# Fitting a nanobody to an SIS domain-containing protein

This site on an SIS domain-containing protein from the Terrabacteria group poses a mixed chemical problem. Nonpolar helix side chains lie near charged residues and exposed loop backbone, so a binder must cover greasy surface while satisfying the polar groups it takes away from water.

Target sequence: MAAGLALVAAYRAGGKLLIFGNGGSAADSQHIAAEFVGRFYLERRALPAMALNVNSSAVTAIGNDLGFDVVFARQLEAFGRVGDVAMGLSTSGDSANVVAGLRRARESGLVTVALVGASGGRMAAYADHLVTIPSTDTPRIQETHILLGHIWSEMVEVALFGTPTW

Starting nanobody (VHH): QVQLVESGGGLVQAGGSLRLSCTASGYTVSTAINAWYRQAPGKERELVAAILTTGRAIYADSVKGRFTISRDNTKNTVSLQMDSLKPEDTAVYYCNAIASLEGSLIVYDFWGQGTQVTVSS

Predicted complex (target, then binder):
Amino acid sequence: MAAGLALVAAYRAGGKLLIFGNGGSAADSQHIAAEFVGRFYLERRALPAMALNVNSSAVTAIGNDLGFDVVFARQLEAFGRVGDVAMGLSTSGDSANVVAGLRRARESGLVTVALVGASGGRMAAYADHLVTIPSTDTPRIQETHILLGHIWSEMVEVALFGTPTW
Amino acid sequence: QVQLVESGGGLVQAGGSLRLSCTASGYTVSTAINAWYRQAPGKERELVAAILTTGRAIYADSVKGRFTISRDNTKNTVSLQMDSLKPEDTAVYYCNAIASLEGSLIVYDFWGQGTQVTVSS
Repeated sequence: MAAGLALVAAYRAGGKLLIFGNGGSAADSQHIAAEFVGRFYLERRALPAMALNVNSSAVTAIGNDLGFDVVFARQLEAFGRVGDVAMGLSTSGDSANVVAGLRRARESGLVTVALVGASGGRMAAYADHLVTIPSTDTPRIQETHILLGHIWSEMVEVALFGTPTW
Repeated sequence: QVQLVESGGGLVQAGGSLRLSCTASGYTVSTAINAWYRQAPGKERELVAAILTTGRAIYADSVKGRFTISRDNTKNTVSLQMDSLKPEDTAVYYCNAIASLEGSLIVYDFWGQGTQVTVSS
């Protein structure tokens, strides 16, 4: 609920979603971002969302030149604006580059959302909204993360474009 | 039914202070994201400050250090203390709430009518 409200508020304010994670959580990041940029259920304008794993040139350059731990934090520095949402996904809650991303986002005035498993891990310290899944089984956690992403996509569409205003 | 009623606007000299208040009914301010926006003539409405459900405040760079957003859960109000006002702060200020009602997954976006703030040099 609180994470969905944060997304609606960001889009109302003209902000965007910056979403990131590793491995399966990187795939989830792309999937969720696509629901906003494209559409989910409604015919409506594009909503700005960007997964931070997708520019492979940026990812490899940052990783090679600055270190992989800052691969998301560097992009959040470049693209983040006050009031944007930074959403970090990590089933453990302890992925170093996700923790660094959320810390940087919070310092820059972004609203932070952390999607984790049973434990918030190190990400909890930097999350405005910590979303825990009561499981230690990575596939079940990731399935639930994408389920929440779809729920939030629907909530945002209904809130911003829902009942036809006539 | 949800209502947001603003008060506290007016004319003030540069360097002065004003306190805007927004009284909410039909929802509980602690369950919502409450914000102040402003719109100057010929400009788009912009975020000034927001207060998250957790109580954390977010400020636009142009007002950081000068403005303070707060909420009072017992009076169901959201306030904006505006200090060190500048002529650039002249605008209509709007109270806004993003809330879910009755535990619903449906999220609503509510706006007040706006209150004029004019800062003279």

All structures and effects on binding here are computed, not measured. Each step alters the parent sequence, meaning the best design so far. Numbering is sequential along each chain, and residues belong to the binder unless assigned to the target.

## Step 1

Consider Asp109→Trp in CDR3. Does it raise, lower or preserve binding?

Result: It lowers predicted binding sharply. Asp109 forms a salt bridge with target Arg12, whereas the tryptophan variant cannot be placed reliably. Lost charge and added bulk are both plausible causes.

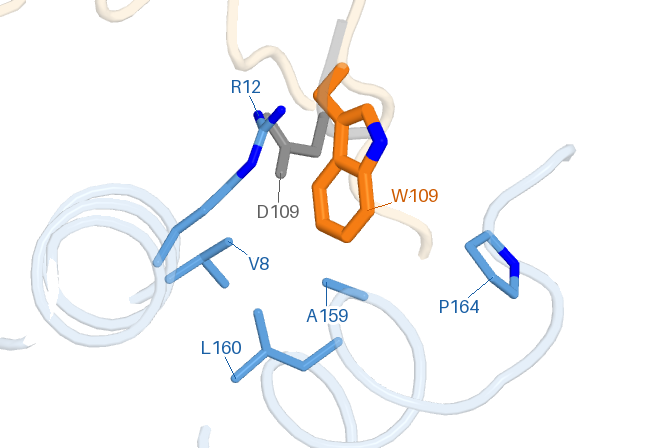
Asp109→Trp near target Val8, Arg12 and Leu160, with the old side chain gray, the new one orange and target residues blue. In every panel, a dashed line is a polar contact in that particular model; the description keeps to bonds found in a majority of the models.

## Step 2

Does Arg56→Asn in CDR2 help or hurt?

Result: It hurts badly in the prediction. Arg56 pairs with target Asp128 and hydrogen-bonds to the backbone of target Arg106 and Leu110. Short, neutral asparagine probably cannot span these partners, and no convincing complex emerges.

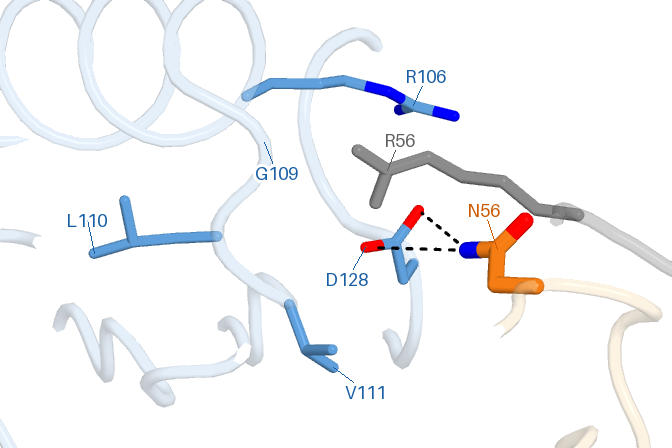
Arg56→Asn near target Arg106, Leu110 and Asp128.

## Step 3

How does Asp109→Glu affect the bound state?

Result: The modelled bound state is stabilised, and Glu109 joins the parent sequence. The salt bridge to target Arg12 persists, perhaps with better geometry thanks to the extra methylene. Elsewhere, Ile58 gains contact with target Val111.

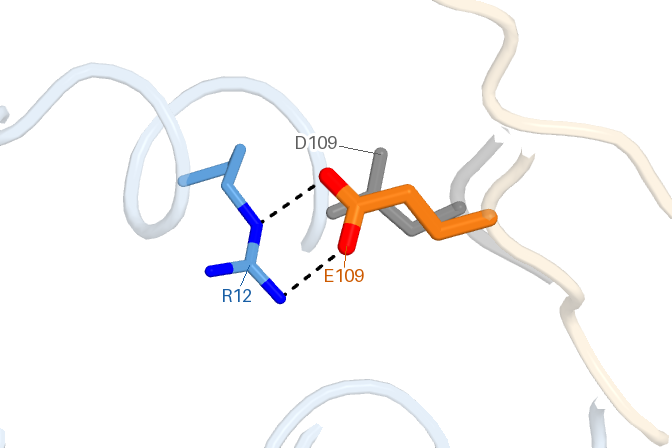
Asp109→Glu beside target Arg12.

## Step 4

Is Ile98→Val in CDR3 a favourable change?

Result: Yes, it is predicted to be favourable, and Val98 is kept. Both side chains rest against target Leu5, Val8 and Ala9, so the contacts do not explain the gain. The smaller one may fit this helix more comfortably.

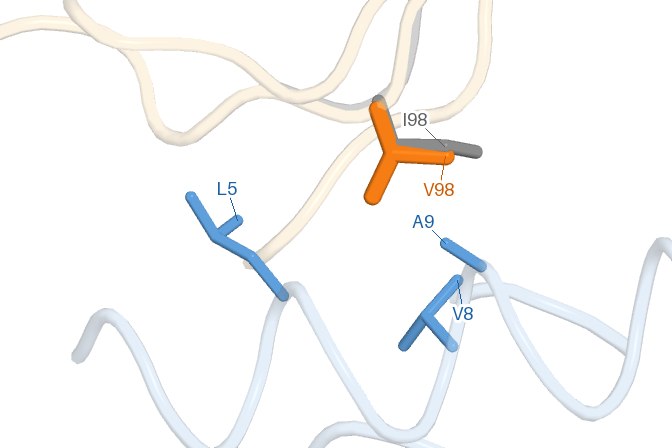
Ile98→Val beside target Leu5, Val8 and Ala9.

## Step 5

Consider Thr31→Ile in CDR1 with Glu109→Asp. Do they raise, lower or preserve binding?

Result: They lower predicted binding. Residue 31 still only grazes target Leu5, and the salt bridge survives. However, Tyr37 loses its hydrogen bond to the backbone of target Ala13, Val98 parts from target Leu5, and Trp111 from target Arg12. This step cannot apportion the blame.

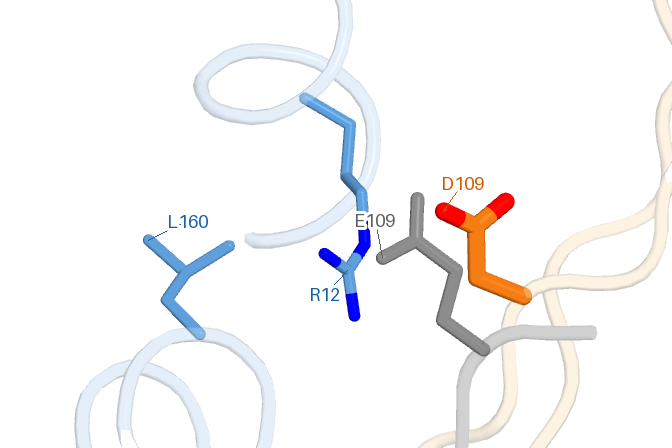
Glu109→Asp near target Arg12 and Leu160.

## Step 6

Does Glu109→Tyr help or hurt?

Result: It hurts computed binding greatly. Tyrosine touches target Arg12 but cannot form the salt bridge, which is probably the main cost. Framework residues Tyr37, Leu47 and Trp111 also lose interactions around target Arg12 and Ala13, although Ile58 now reaches target Gly109.

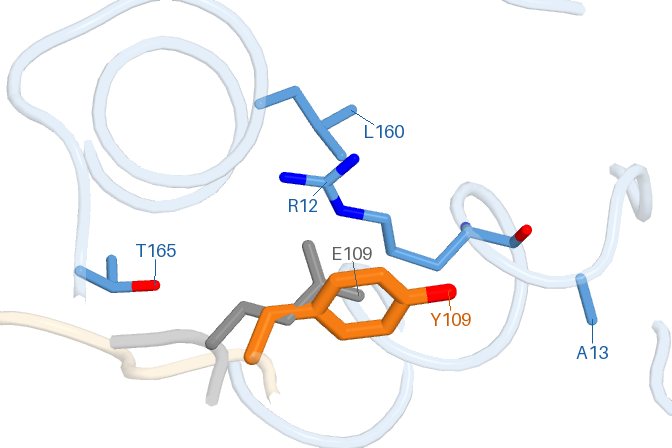
Glu109→Tyr near target Arg12, Ala13 and Leu160.

## Step 7

What does Leu105→Phe in CDR3 do to the bound state?

Result: The bound state is predicted to be stabilised, and Phe105 is carried forward. Leucine merely brushes target Met1 and Met155, while phenylalanine settles against both. Flexible, sulfur-containing methionines often pair well with aromatic rings, which may explain the gain.

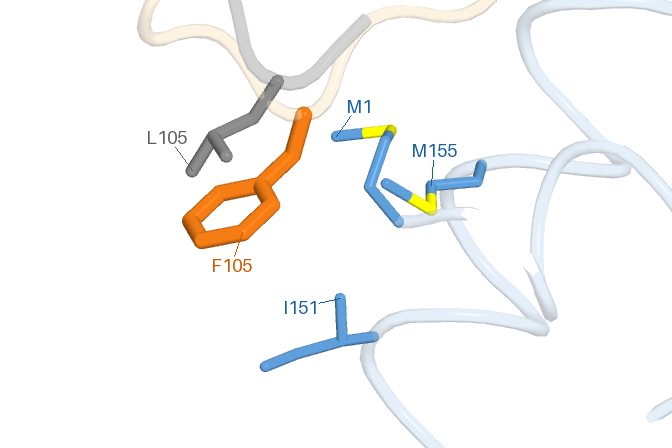
Leu105→Phe near target Met1, Ile151 and Met155.

## Step 8

Is Arg56→Asp together with Ala99→Leu in CDR3 favourable?

Result: No, the prediction is strongly unfavourable, with no dependable binding arrangement. Aspartate would face target Asp128 with a like charge, and leucine adds bulk where Ala99 skims target Leu5. Either substitution could contribute.

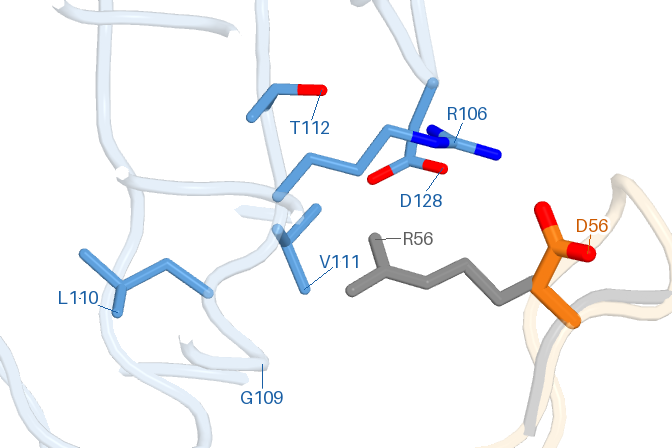
Arg56→Asp, overlaid on the parent's pose, near target Arg106, Leu110 and Asp128.

## Step 9

Consider Val98→Ile with Glu109→Asp. Does binding rise, fall or hold?

Result: Predicted binding falls steeply. Ile98 keeps target Val8 and Ala9 but loses target Leu5, while Asp109 retains the salt bridge. The pair undoes two earlier gains, though the contacts change too little to explain so large a drop.

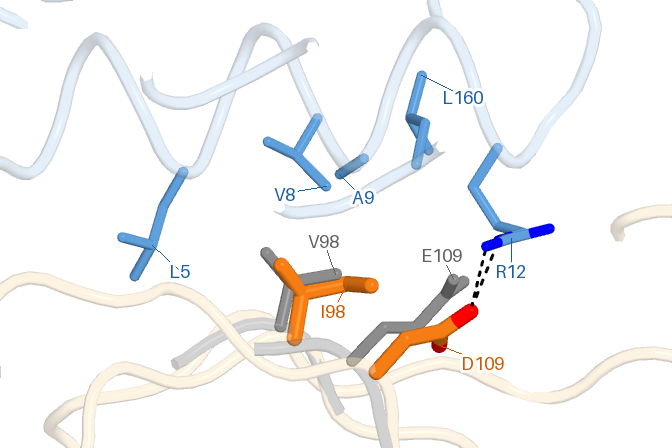
Val98→Ile and Glu109→Asp near target Leu5, Val8, Ala9 and Arg12.

## Step 10

Does Val98→Ile alone help or hurt?

Result: It hurts modelled binding. Contacts with target Leu5, Val8 and Ala9 remain, and Ile58 even picks up target Val111. As in step 4, valine is preferred for a reason the contacts do not reveal.

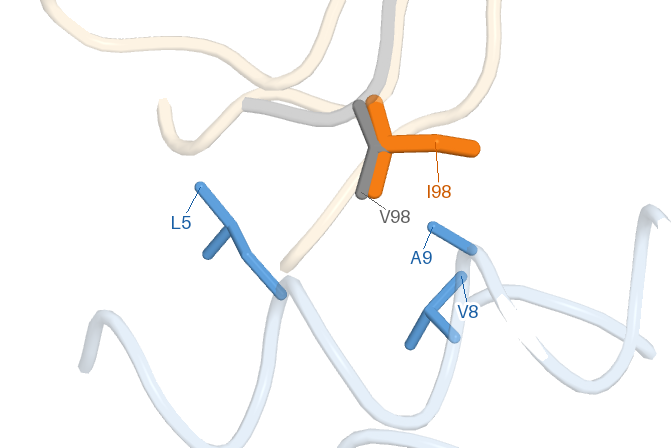
Val98→Ile beside target Leu5, Val8 and Ala9.

## Step 11

How do Val98→Tyr and Ile106→Gln, both in CDR3, affect the bound state?

Result: The computed bound state is severely destabilised, and the binder's placement becomes uncertain. Tyrosine may crowd target Leu5, Val8 and Ala9, while glutamine replaces a nonpolar residue that lightly touches target Val158. Their effects cannot be separated.

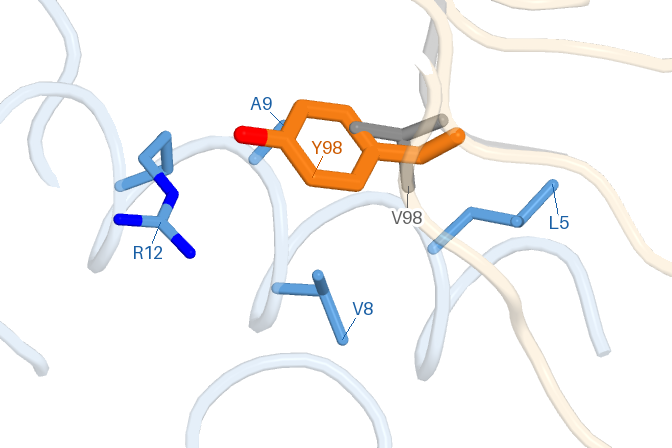
Val98→Tyr near target Leu5, Val8, Ala9 and Arg12.

## Step 12

Is Arg56→Lys a favourable change?

Result: No, it is predicted to be highly unfavourable, and no reliable complex appears. Lysine keeps the positive charge, so charge alone seems insufficient. Arginine's branched guanidinium group is probably needed to engage target Asp128 and the nearby backbone at once.

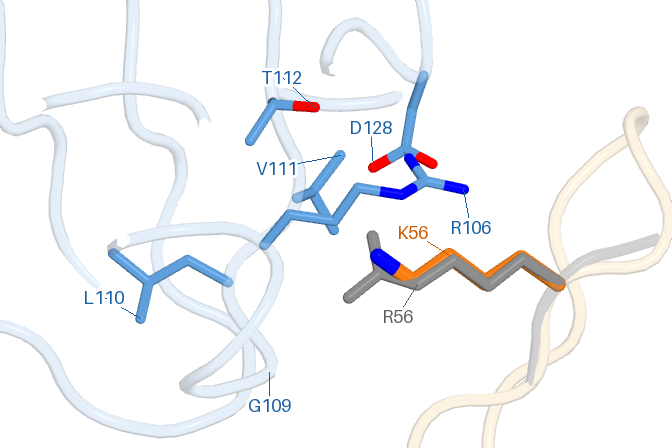
Arg56→Lys, overlaid on the parent's pose, near target Arg106, Leu110 and Asp128.

## Step 13

Consider Thr31→Phe. Does it raise, lower or preserve binding?

Result: It lowers expected binding. Both residues scarcely reach target Leu5, so the contacts offer no explanation. The ring may add nonpolar surface with nowhere to bury it.

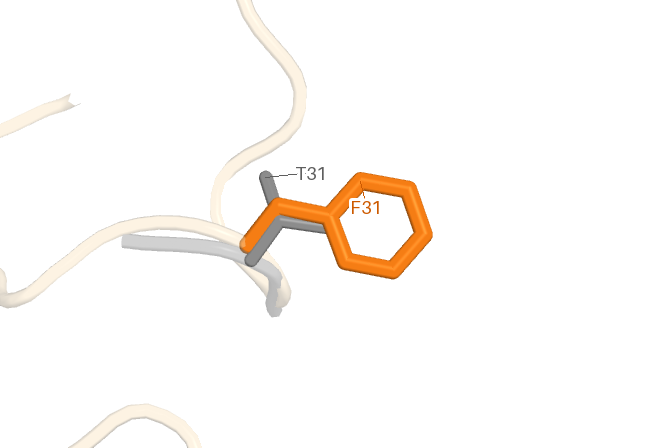
Thr31→Phe, with no target residue close enough to draw.

## Step 14

Does Thr31→Ile alone help or hurt?

Result: It hurts, according to the prediction. Contact with target Leu5 stays marginal. Isoleucine keeps threonine's branching but lacks its hydroxyl, suggesting that this peripheral position prefers a polar side chain.

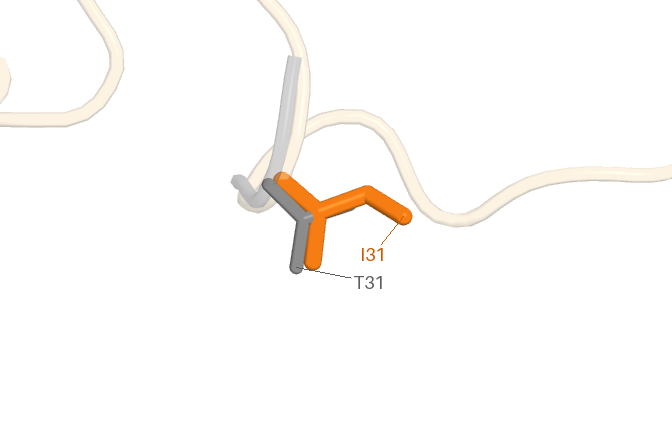
Thr31→Ile, with no target residue within drawing range.

## Step 15

How would you characterise the impact of Ile33→Tyr in CDR1 with Ile58→Thr in CDR2?

Result: The modelled bound state is about as stable as before, so the parent sequence stays. Tyr33 preserves contacts with target Leu5, Ala6 and Ala9 and adds a hydrogen bond to target His129. Thr58 loses faint contacts with target Gly83 and Val111. The substitutions may cancel, or both may be neutral.

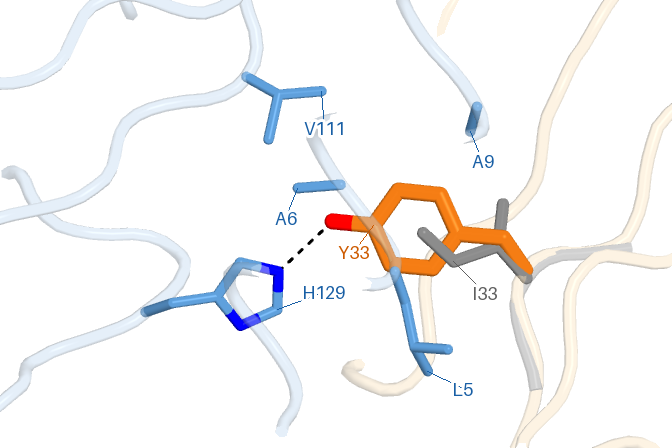
Ile33→Tyr near target Leu5, Ala6, Ala9 and His129.

## Step 16

Is Val98→Phe with Ser100→Met in CDR3 favourable?

Result: No, the pair is computed to be unfavourable. Phe98 reaches target Arg12 and Leu160 but leaves target Leu5, while residue 100 stays against target Met1. Ile58 gains target Val111, but Arg56 loses its hydrogen bond to the backbone of target Arg106. Bulk from either substitution may shift the binder.

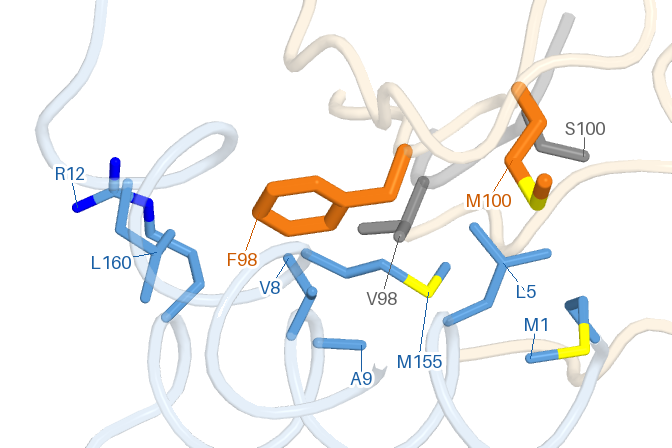
Val98→Phe and Ser100→Met near target Met1, Leu5, Val8, Arg12 and Leu160.

## Step 17

Consider Glu109→Asp alone. Does binding rise, fall or hold?

Result: Predicted binding falls. Both acids form a salt bridge with target Arg12, so, as in step 3, glutamate's advantage may lie in its reach.

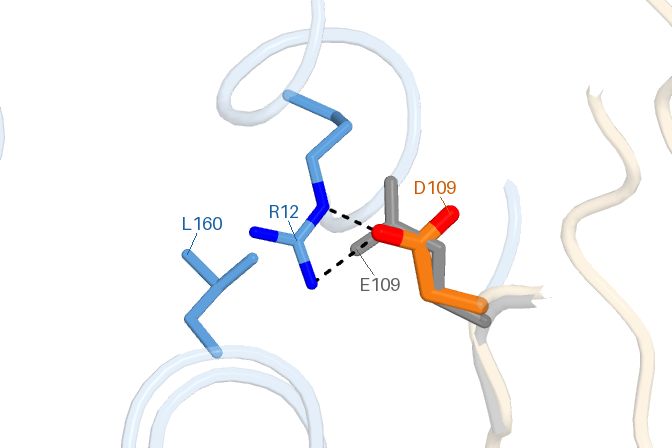
Glu109→Asp beside target Arg12 and Leu160.

## Step 18

Does Thr31→Asp with Tyr59→Ile in CDR2 help or hurt?

Result: The pair helps predicted binding, and both substitutions are kept. Residues 31 and 59 still only skim target Leu5 and Val82, respectively. Ile58 gains contact with target Val111, but that also happens in poorer variants. The improvement is unexplained, and neither substitution can be credited alone.

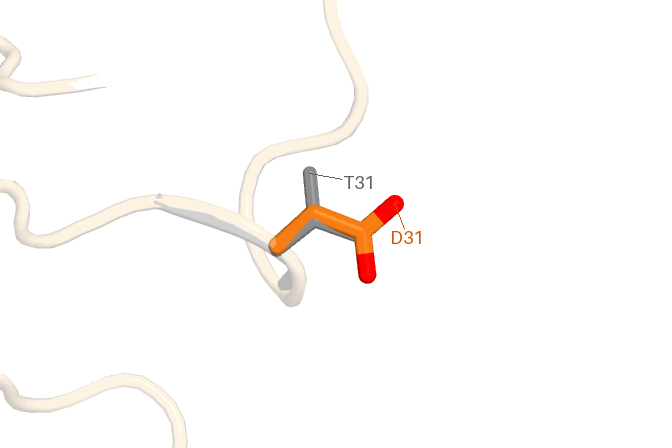
Thr31→Asp, with no target residue near enough to show.

## What this target wants from a binder

The best design overall carries Thr31→Asp, Tyr59→Ile, Ile98→Val, Leu105→Phe and Asp109→Glu, and is predicted to bind far better than the start.

Final sequence: QVQLVESGGGLVQAGGSLRLSCTASGYTVSDAINAWYRQAPGKERELVAAILTTGRAIIADSVKGRFTISRDNTKNTVSLQMDSLKPEDTAVYYCNAVASLEGSFIVYEFWGQGTQVTVSS

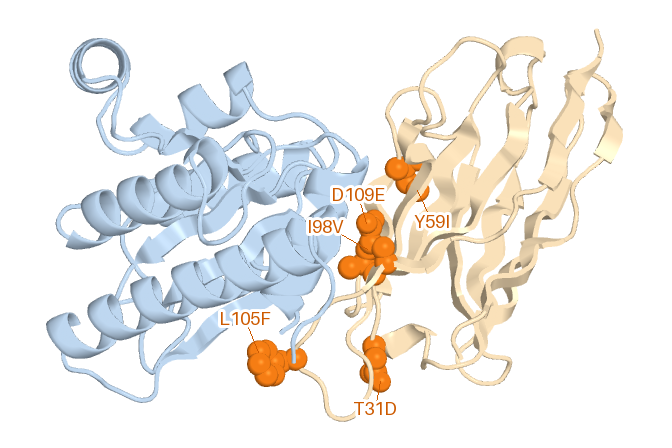
The final complex, with the target pale blue, the binder pale orange and side chains that differ from the start as orange spheres.

The predictions favour two charged anchors: arginine at 56 for target Asp128 and the nearby backbone, and glutamate at 109 for target Arg12. Even the similarly charged replacements, lysine and aspartate respectively, fall short.

They also favour close nonpolar packing. Ile33, Val98 and Val107 cover the target helix from Leu5 to Ala9, and aromatic Phe105 meets target Met155. Framework Tyr37, Leu47 and Trp111 extend the modelled interface over target Arg12 and Ala13. At the rim, polar residues fare best at 31.

The predictions argue against replacing Arg56, putting aromatics at 109 or adding hydrophobic bulk at 31. They also discourage exceeding valine's size at 98, although aromatics there appear only alongside other substitutions.